# Nanobody mutations against bacterial ribosomal protein bS20

Target, small ribosomal subunit protein bS20: MANHKSALKRARQNEVRRIRNKASKTRIKSILKDIQTAVDEKSSETATEQLNIAKSAIDRAAKKGVIHKRYASRKISRLSKLVNRIAA

Starting nanobody (numbered sequentially, not by an antibody scheme): EVQLQASGGGLVQAGGSLRLSCAASGSGFIVIYMAWYRQSPGKERELVAKSFGTRTTYADSVKGRFTISNDAAKNTVDLQMNSLKPEDTAVYYCNALVFLLGNPEKDEEQVWGQGTQVTVSS

In silico complex, binder last:
């Protein structure tokens, strides 16, 4: 019984971490879905506004820690170039 | 890392149908396009069909018989193959071009699934 209190504390800490990680994954999935939608819409026609929506979603991802903000600008530029190349 | 899982191959008589399915799994990526390629013995791998959002591209040899469709919410692409001919016999490979939002060193990657055998008997 010597570690019963410590085992209960550890189990609670693990459950809190599990819940927090699940919520973070849900936010990341939603942000990725927004970016995916914007990319798919660009494929159907020329849509500078639609790619601007993807840029906004990447910027929000950087602010929420989904990607490191020092890479956000490069990611925006590379995604735009990639999608334009494929859509041409 | 992104992985592709393909399924749906098999043996079918000429004139028959098969449906192939491919799912992309992993985290931190978006799908730019998904495609199906095939390779017959002694030949180079060739594009069969490609799905880029709402745009589709088909090899001339399969137009009117094969239909590619995607489900962006599931990161899946299916290939419905109708009116199959013996010359459609090949190993079919799923392919995707993905963009890696969370990877600091790499922005894009081509990913390949394992092949699935389609055999069309006469």
């Amino acid at each position: 019984m010597a570690n019963h209190k410590s085992a209960l504390k550890r189990a609670r800490q693990n459950e809190v971490r599990r819940i927090r990680n699940k919520a973070s994954k849900t936010r990341i999935k939603s942000i990725l879905k927004d970016i995916q939608t914007a990319v798919d819409e660009k494929s159907s026609e020329t849509a500078t506004e639609q790619l601007n929506i993807a840029k906004s979603a990447i910027d929000r991802a950087a602010k929420k820690g989904v990607i490191h903000k020092r890479y956000a600008s490069r990611k925006i530029s590379r995604l735009s170039k990639l999608v334009n190349r494929i859509a041409a | 890392e992104v992985q592709l899982q393909a399924s749906g191959g098999g043996l079918v008589q000429a004139g028959g149908s098969l449906r192939l399915s491919c799912a992309a799994s992993g985290s931190g990526f978006i799908v730019i396009y998904m495609a199906w390629y095939r390779q017959s013995p002694g030949k180079e791998r060739e594009l069969v069909a490609k799905s880029f959002g709402t745009r589709t591209t088909y090899a001339d040899s399969v137009k009117g018989r094969f239909t590619i469709s995607n489900d962006a919410a599931k990161n899946t692409v299916d290939l419905q193959m109708n009116s199959l001919k013996p010359e459609d016999t090949a190993v079919y490979y799923c392919n995707a071009l993905v963009f890696l939002l969370g990877n600091p060193e790499k922005d894009e990657e081509q990913v390949w699934g394992q092949g699935t055998q389609v055999t069309v008997s006469s």

All structures and binding effects here were computed, and none was measured experimentally.

## 1. I32V

Predicted affinity decreased with I32V in CDR1. The nanobody's Ile32 had packed against the target's Leu82 and Ile86, whereas valine, one carbon shorter, only grazed them. Other nanobody contacts shifted too, with Ile30 losing the target's Ile35 and Gln36. The lost reach probably mattered, and the starting design remained the parent sequence.

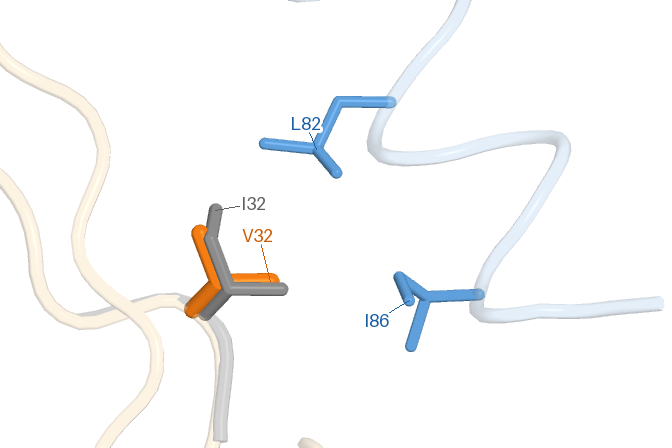
I32V beside target Leu82 and Ile86, with the earlier binder overlaid on the new pose, the old side chain gray, the new one orange and target residues blue. In every panel, a dashed line is a polar contact in that particular model; the text counts only contacts that most of the models share.

## 2. L100R

The CDR3 mutation L100R was predicted to destabilize the complex severely. Leu100 had hydrogen-bonded through its backbone to the target's Lys75, but the arginine candidate could not be placed reliably and was dropped. Arginine has the same backbone, so the likelier problem was adding positive charge near an already basic helix.

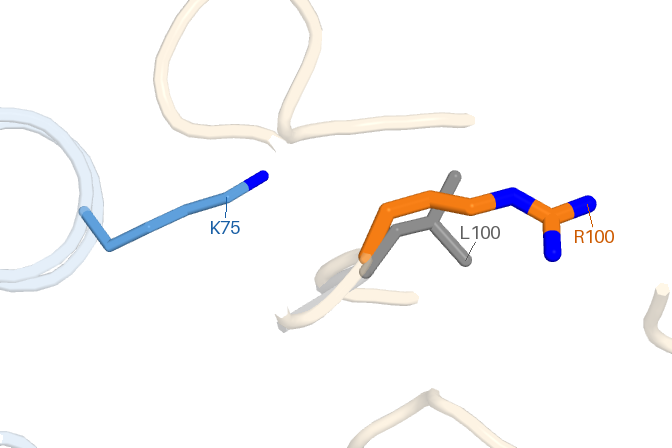
L100R overlaid on the earlier pose, near target Lys75.

## 3. V31I

V31I left predicted affinity essentially unchanged. Both valine and isoleucine at this CDR1 position made a backbone hydrogen bond to the target's Gln36. The extra carbon seemed tolerated without adding anything, so the parent sequence kept valine.

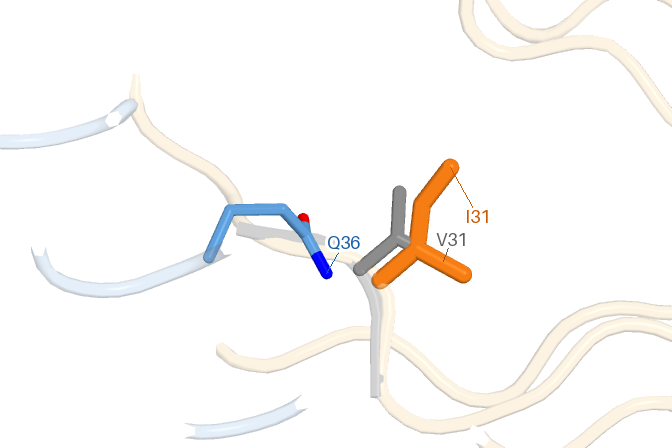
V31I next to target Gln36.

## 4. D107Q

With D107Q, the modelled interaction got much weaker. Asp107 in CDR3 had formed salt bridges with the target's Arg74, Lys75 and Arg78. Glutamine can hydrogen-bond but has no charge to offset that cluster, which plausibly explains why no dependable pose emerged. Aspartate stayed.

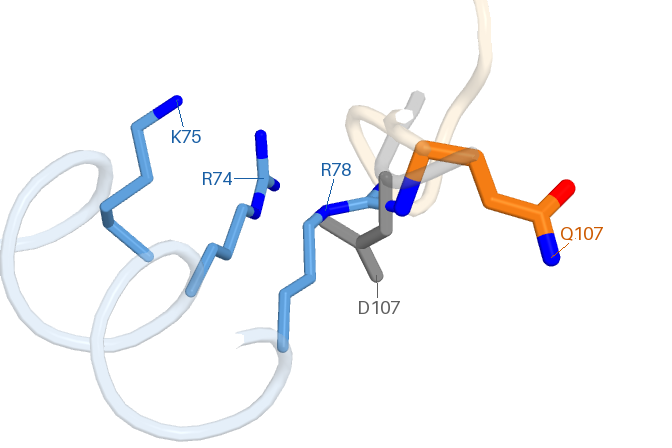
D107Q with target Arg74, Lys75 and Arg78.

## 5. F99L

The F99L candidate was far inferior by the score and was discarded. In CDR3, Phe99 had rested against the target's Lys75, Arg78 and Leu79, while the leucine version had no convincing binding mode. Lysine and arginine have long hydrocarbon stems that can lie against a flat ring, a fit leucine may have been unable to reproduce.

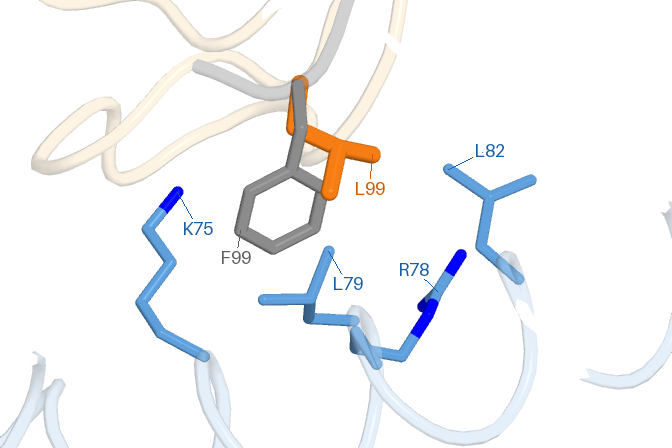
F99L overlaid on the earlier pose, among target Lys75, Arg78, Leu79 and Leu82.

## 6. L101F

Predicted affinity increased with L101F. At this CDR3 position, leucine had touched the target's Leu32, Ile35 and Ile58. Phenylalanine kept Leu32 and Ile35, gave up Ile58, reached Ala72, Lys75 and Ile76, and added a backbone hydrogen bond to Tyr71.

The larger ring appeared to fill the hydrophobic space between target helices more completely, outweighing the loss of some CDR2 contacts with the target's Ser43. This candidate became the parent sequence.

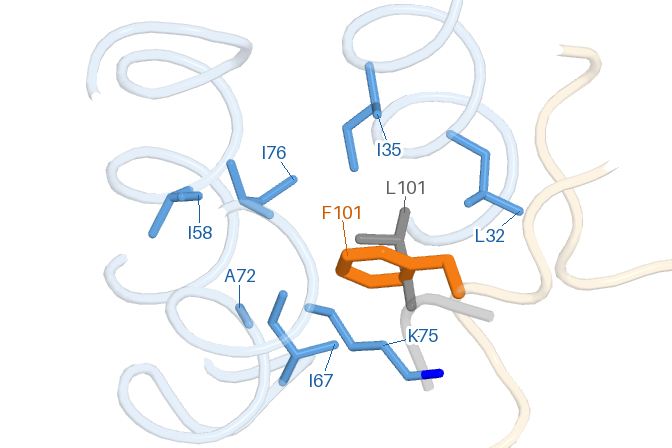
L101F among target Leu32, Ile35, Ile58, Ala72, Lys75 and Ile76.

## 7. I32V

Made on the Phe101 parent sequence, I32V sharply decreased predicted affinity. Isoleucine and valine both packed against the target's Leu82, so the contacts did not explain the size of the drop. The direction matched the earlier I32V result, and Ile32 was retained.

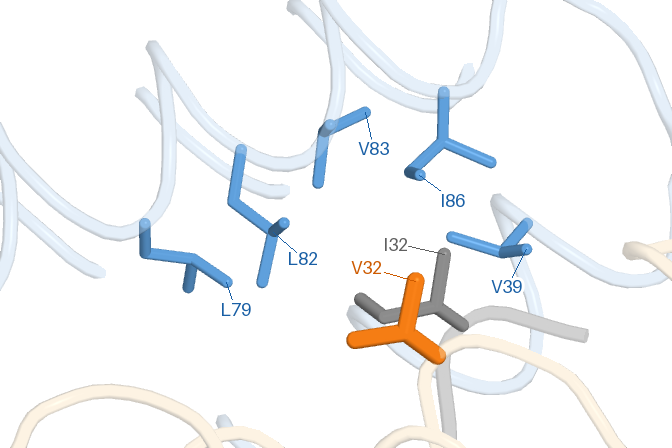
I32V near target Val39, Leu79, Leu82, Val83 and Ile86.

## 8. F99Y

F99Y was predicted to be strongly destabilizing. The nanobody's Phe99 now lay against the target's Leu82 as well as Lys75, Arg78 and Leu79, but tyrosine yielded no trustworthy pose and was rejected. Aromaticity alone was evidently insufficient: the hydroxyl may have been crowded, or buried without a partner.

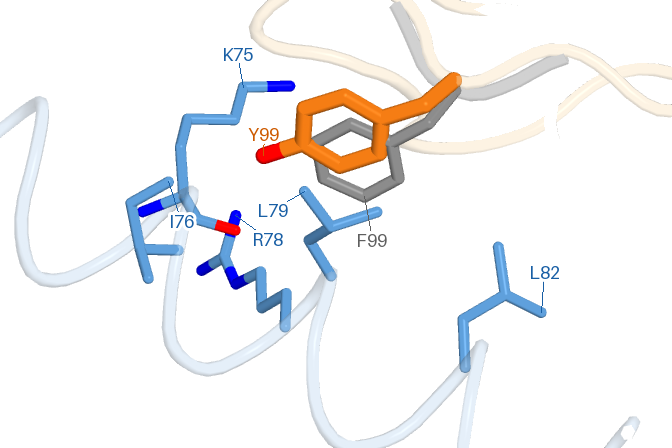
F99Y overlaid on the earlier pose, with target Lys75, Ile76, Arg78, Leu79 and Leu82.

## 9. F99V

The modelled interaction also got far weaker with F99V. No reliable complex was found, and the short, branched valine probably could not span the target surface from Lys75 to Leu82 as the ring had. Taken with leucine and tyrosine, this suggested a site selective for phenylalanine's shape, and Phe99 stayed.

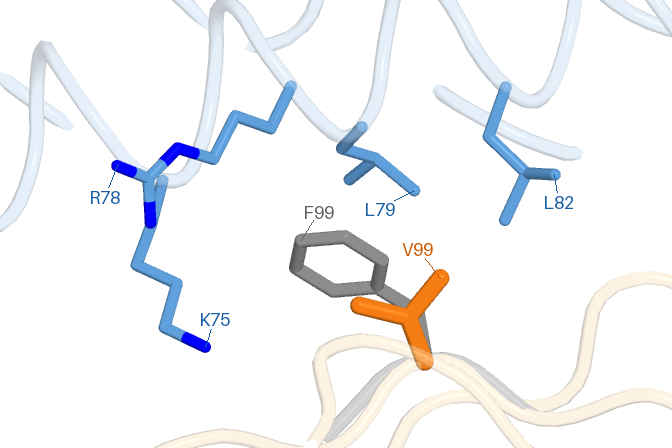
F99V overlaid on the earlier pose, facing target Lys75, Arg78, Leu79 and Leu82.

## 10. V31T

V31T caused a large decrease in predicted affinity and was not kept. The nanobody's Val31 had made a backbone hydrogen bond to the target's Gln36, whereas the threonine candidate's placement was uncertain. That bond does not account for the result, since threonine could also make it. Because isoleucine had been tolerated, the position may need a nonpolar side chain.

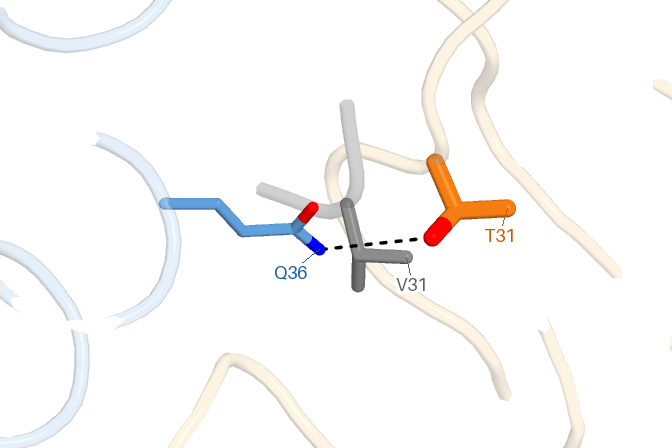
V31T beside target Gln36.

## 11. F101Y

By the score, F101Y was greatly inferior to the parent sequence. The nanobody's new tyrosine retained packing on the target's Leu32 and the backbone bond to Tyr71, but lost Ile35, Ala72, Lys75 and Ile76. A hydroxyl likely fitted poorly in a hydrophobic site that had accepted leucine and preferred phenylalanine. Phe101 remained.

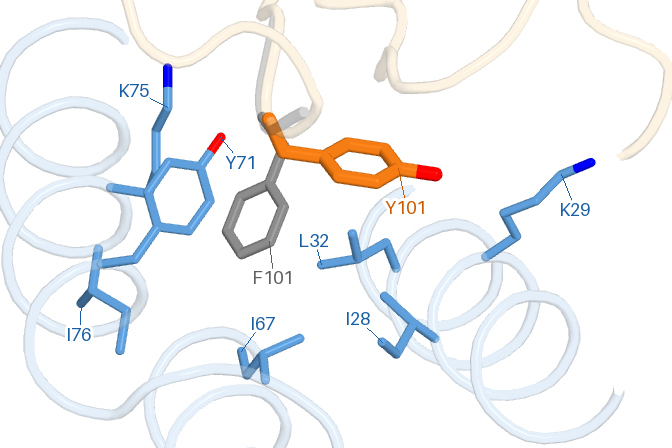
F101Y with target Ile28, Leu32, Ile67, Tyr71, Lys75 and Ile76.

## 12. F52I

F52I in CDR2 was predicted to destabilize the complex. Phenylalanine had covered the target's Ser43, Ile86 and Ala87, while isoleucine reached only Ile86. The nanobody's Arg55 also lost its hydrogen bond to the backbone of target Ala87. Contact was apparently given up with too little in return, and the mutation was set aside.

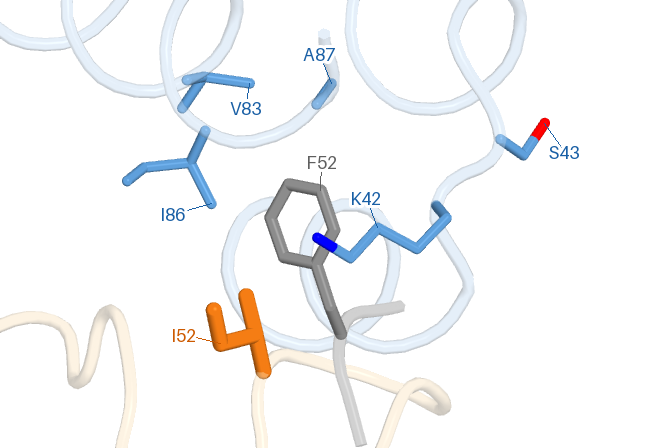
F52I near target Lys42, Ser43, Ile86 and Ala87.

## 13. R55Y

Predicted affinity fell steeply with R55Y. Arg55 in CDR2 had hydrogen-bonded to the target backbone at Ser43, Glu45 and Ala87. Arginine's flexible, donor-rich side chain can serve several carbonyls at once, as tyrosine cannot, which may be why this candidate lacked a credible pose. Arginine was kept.

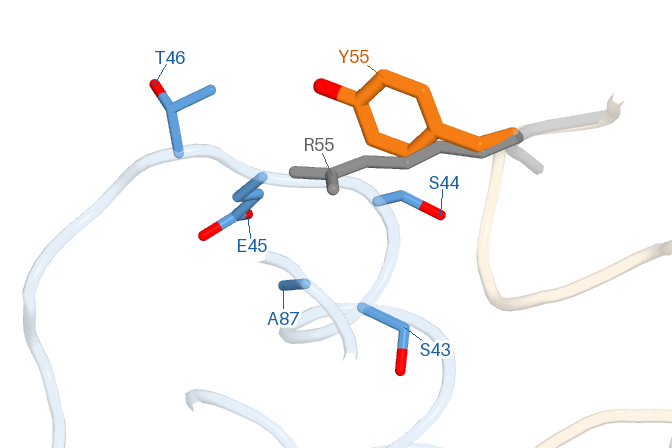
R55Y overlaid on the earlier pose, near target Ser43, Glu45 and Ala87.

## 14. G102F

The modelled interaction got much stronger with G102F. Gly102 in CDR3 had only brushed the target's Tyr71, but phenylalanine packed against Lys25, Ile28 and Lys29. The ring probably helped by covering an unused patch formed by isoleucine and the lysine stems.

The pose also shifted, so the gain may not have been purely local. The nanobody's Ile30 gained target Leu82 and Val31 packed on Gln36, while the nanobody's Tyr33 and Phe52 lost target Ile86 and Ala87, respectively. This candidate, carrying L101F and G102F, became the parent sequence.

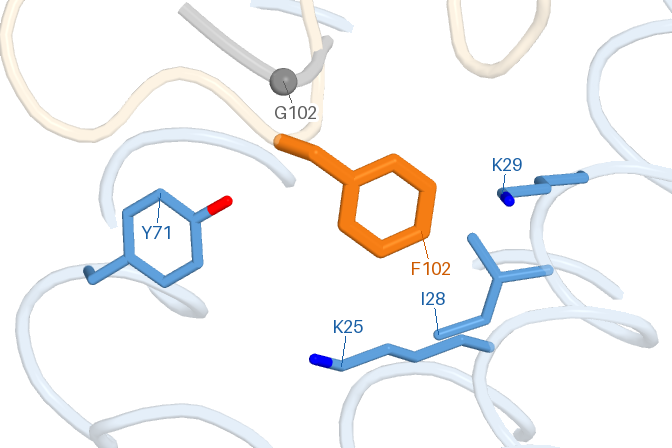
G102F with target Lys25, Ile28, Lys29 and Tyr71.

## 15. S27V

S27V in CDR1 decreased predicted affinity. Serine had packed against the target's Lys29, which valine hardly touched, and the nanobody's Phe52 lost contact with target Ile86. A bulkier, nonpolar residue may have nudged the nanobody out of position. Serine stayed.

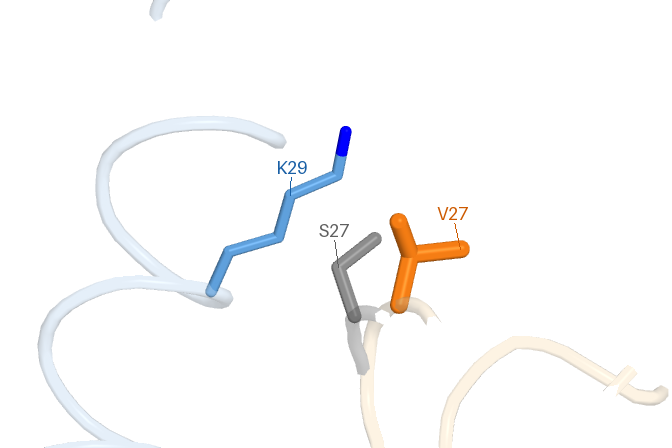
S27V beside target Lys29.

## 16. S27M

S27M was likewise inferior by the score and was not carried forward. Methionine made only marginal contact with the target's Lys29. The nanobody's Phe102 also lost that lysine, Phe101 lost its backbone bond to target Tyr71, and Phe52 lost target Ile86. With both a branched and a flexible replacement faring worse, small size or polarity seemed useful here.

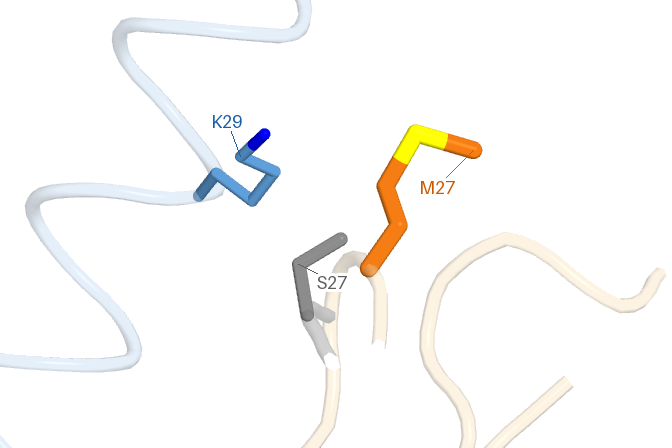
S27M beside target Lys29.

## 17. D107W

D107W was predicted to destabilize the complex greatly. The nanobody's Asp107 still paired with the target's Arg74, Lys75 and Arg78, and the tryptophan candidate had no well-defined pose. An indole can stack against cations, but as with glutamine, losing the negative charge seemed decisive. The mutation was dropped.

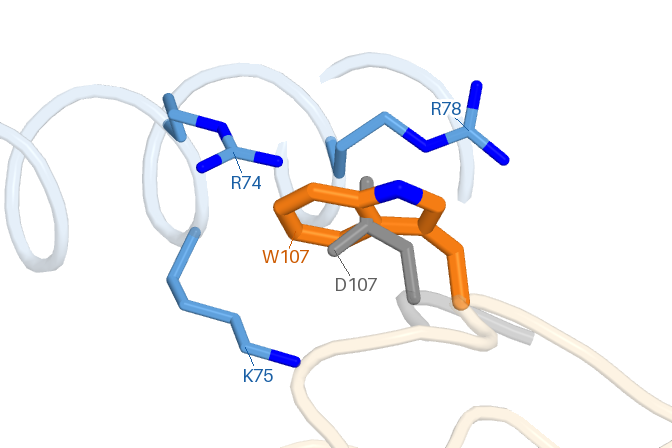
D107W with target Arg74, Lys75 and Arg78.

## 18. F52E

The modelled interaction was about as strong with F52E as without it. The nanobody's Phe52, which by now packed only on the target's Ile86, gave way to a glutamate forming a salt bridge with Arg85. The ion pair seemed to compensate for the lost packing, as isoleucine had not in the earlier pose. With no clear gain, the parent sequence was unchanged.

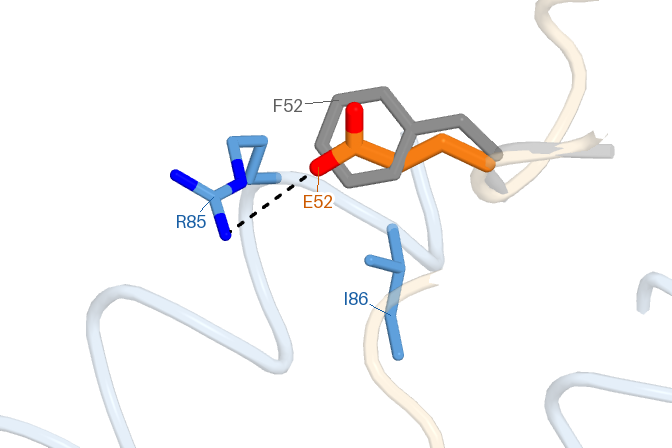
F52E next to target Arg85 and Ile86.

## The best design and what bS20 favors

The best design was candidate 14, which carried L101F and G102F. It was far superior to the starting nanobody by the score, and its interface was predicted with confidence.

Final sequence: EVQLQASGGGLVQAGGSLRLSCAASGSGFIVIYMAWYRQSPGKERELVAKSFGTRTTYADSVKGRFTISNDAAKNTVDLQMNSLKPEDTAVYYCNALVFLFFNPEKDEEQVWGQGTQVTVSS

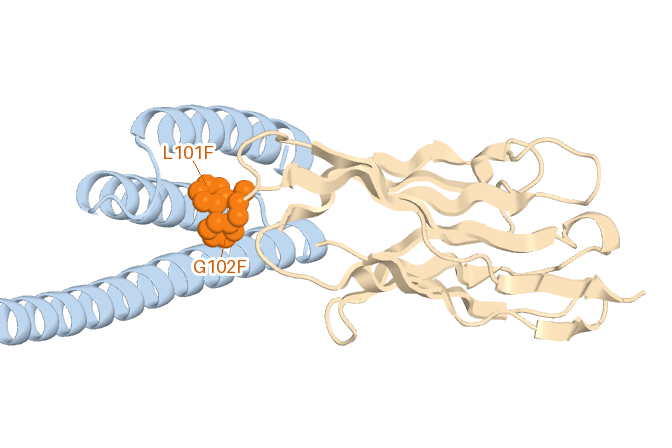
The whole final complex, with the target pale blue, the binder pale orange and the side chains that differ from the start shown as orange spheres.

The predictions favored an interface carried by CDR3, with phenylalanine at nanobody positions 99, 101 and 102. In the final model, Phe99 lay on the target's Lys75, Arg78, Leu79 and Leu82, and Phe101 nestled among its Ile28, Leu32, Ile58, Ile67 and Lys75. Phe102 covered the target's Lys25, Ile28 and Lys29. Alongside these rings, the models favored a negative charge at nanobody position 107, facing the target's Arg74, Lys75 and Arg78.

In CDR1, the predictions preferred small, polar Ser27, nonpolar valine or isoleucine at 31, and the full length of Ile32 against the target's Leu82. In CDR2, position 52 accepted phenylalanine or a glutamate paired with the target's Arg85. Arg55 was preferred to tyrosine, although that comparison preceded the pose shift.

The changes to avoid in the nanobody, according to these predictions, were added hydroxyls at 31, 99 or 101, smaller side chains at 32 or 99, larger nonpolar ones at 27, isoleucine at 52, arginine at 100, and loss of the charge at 107.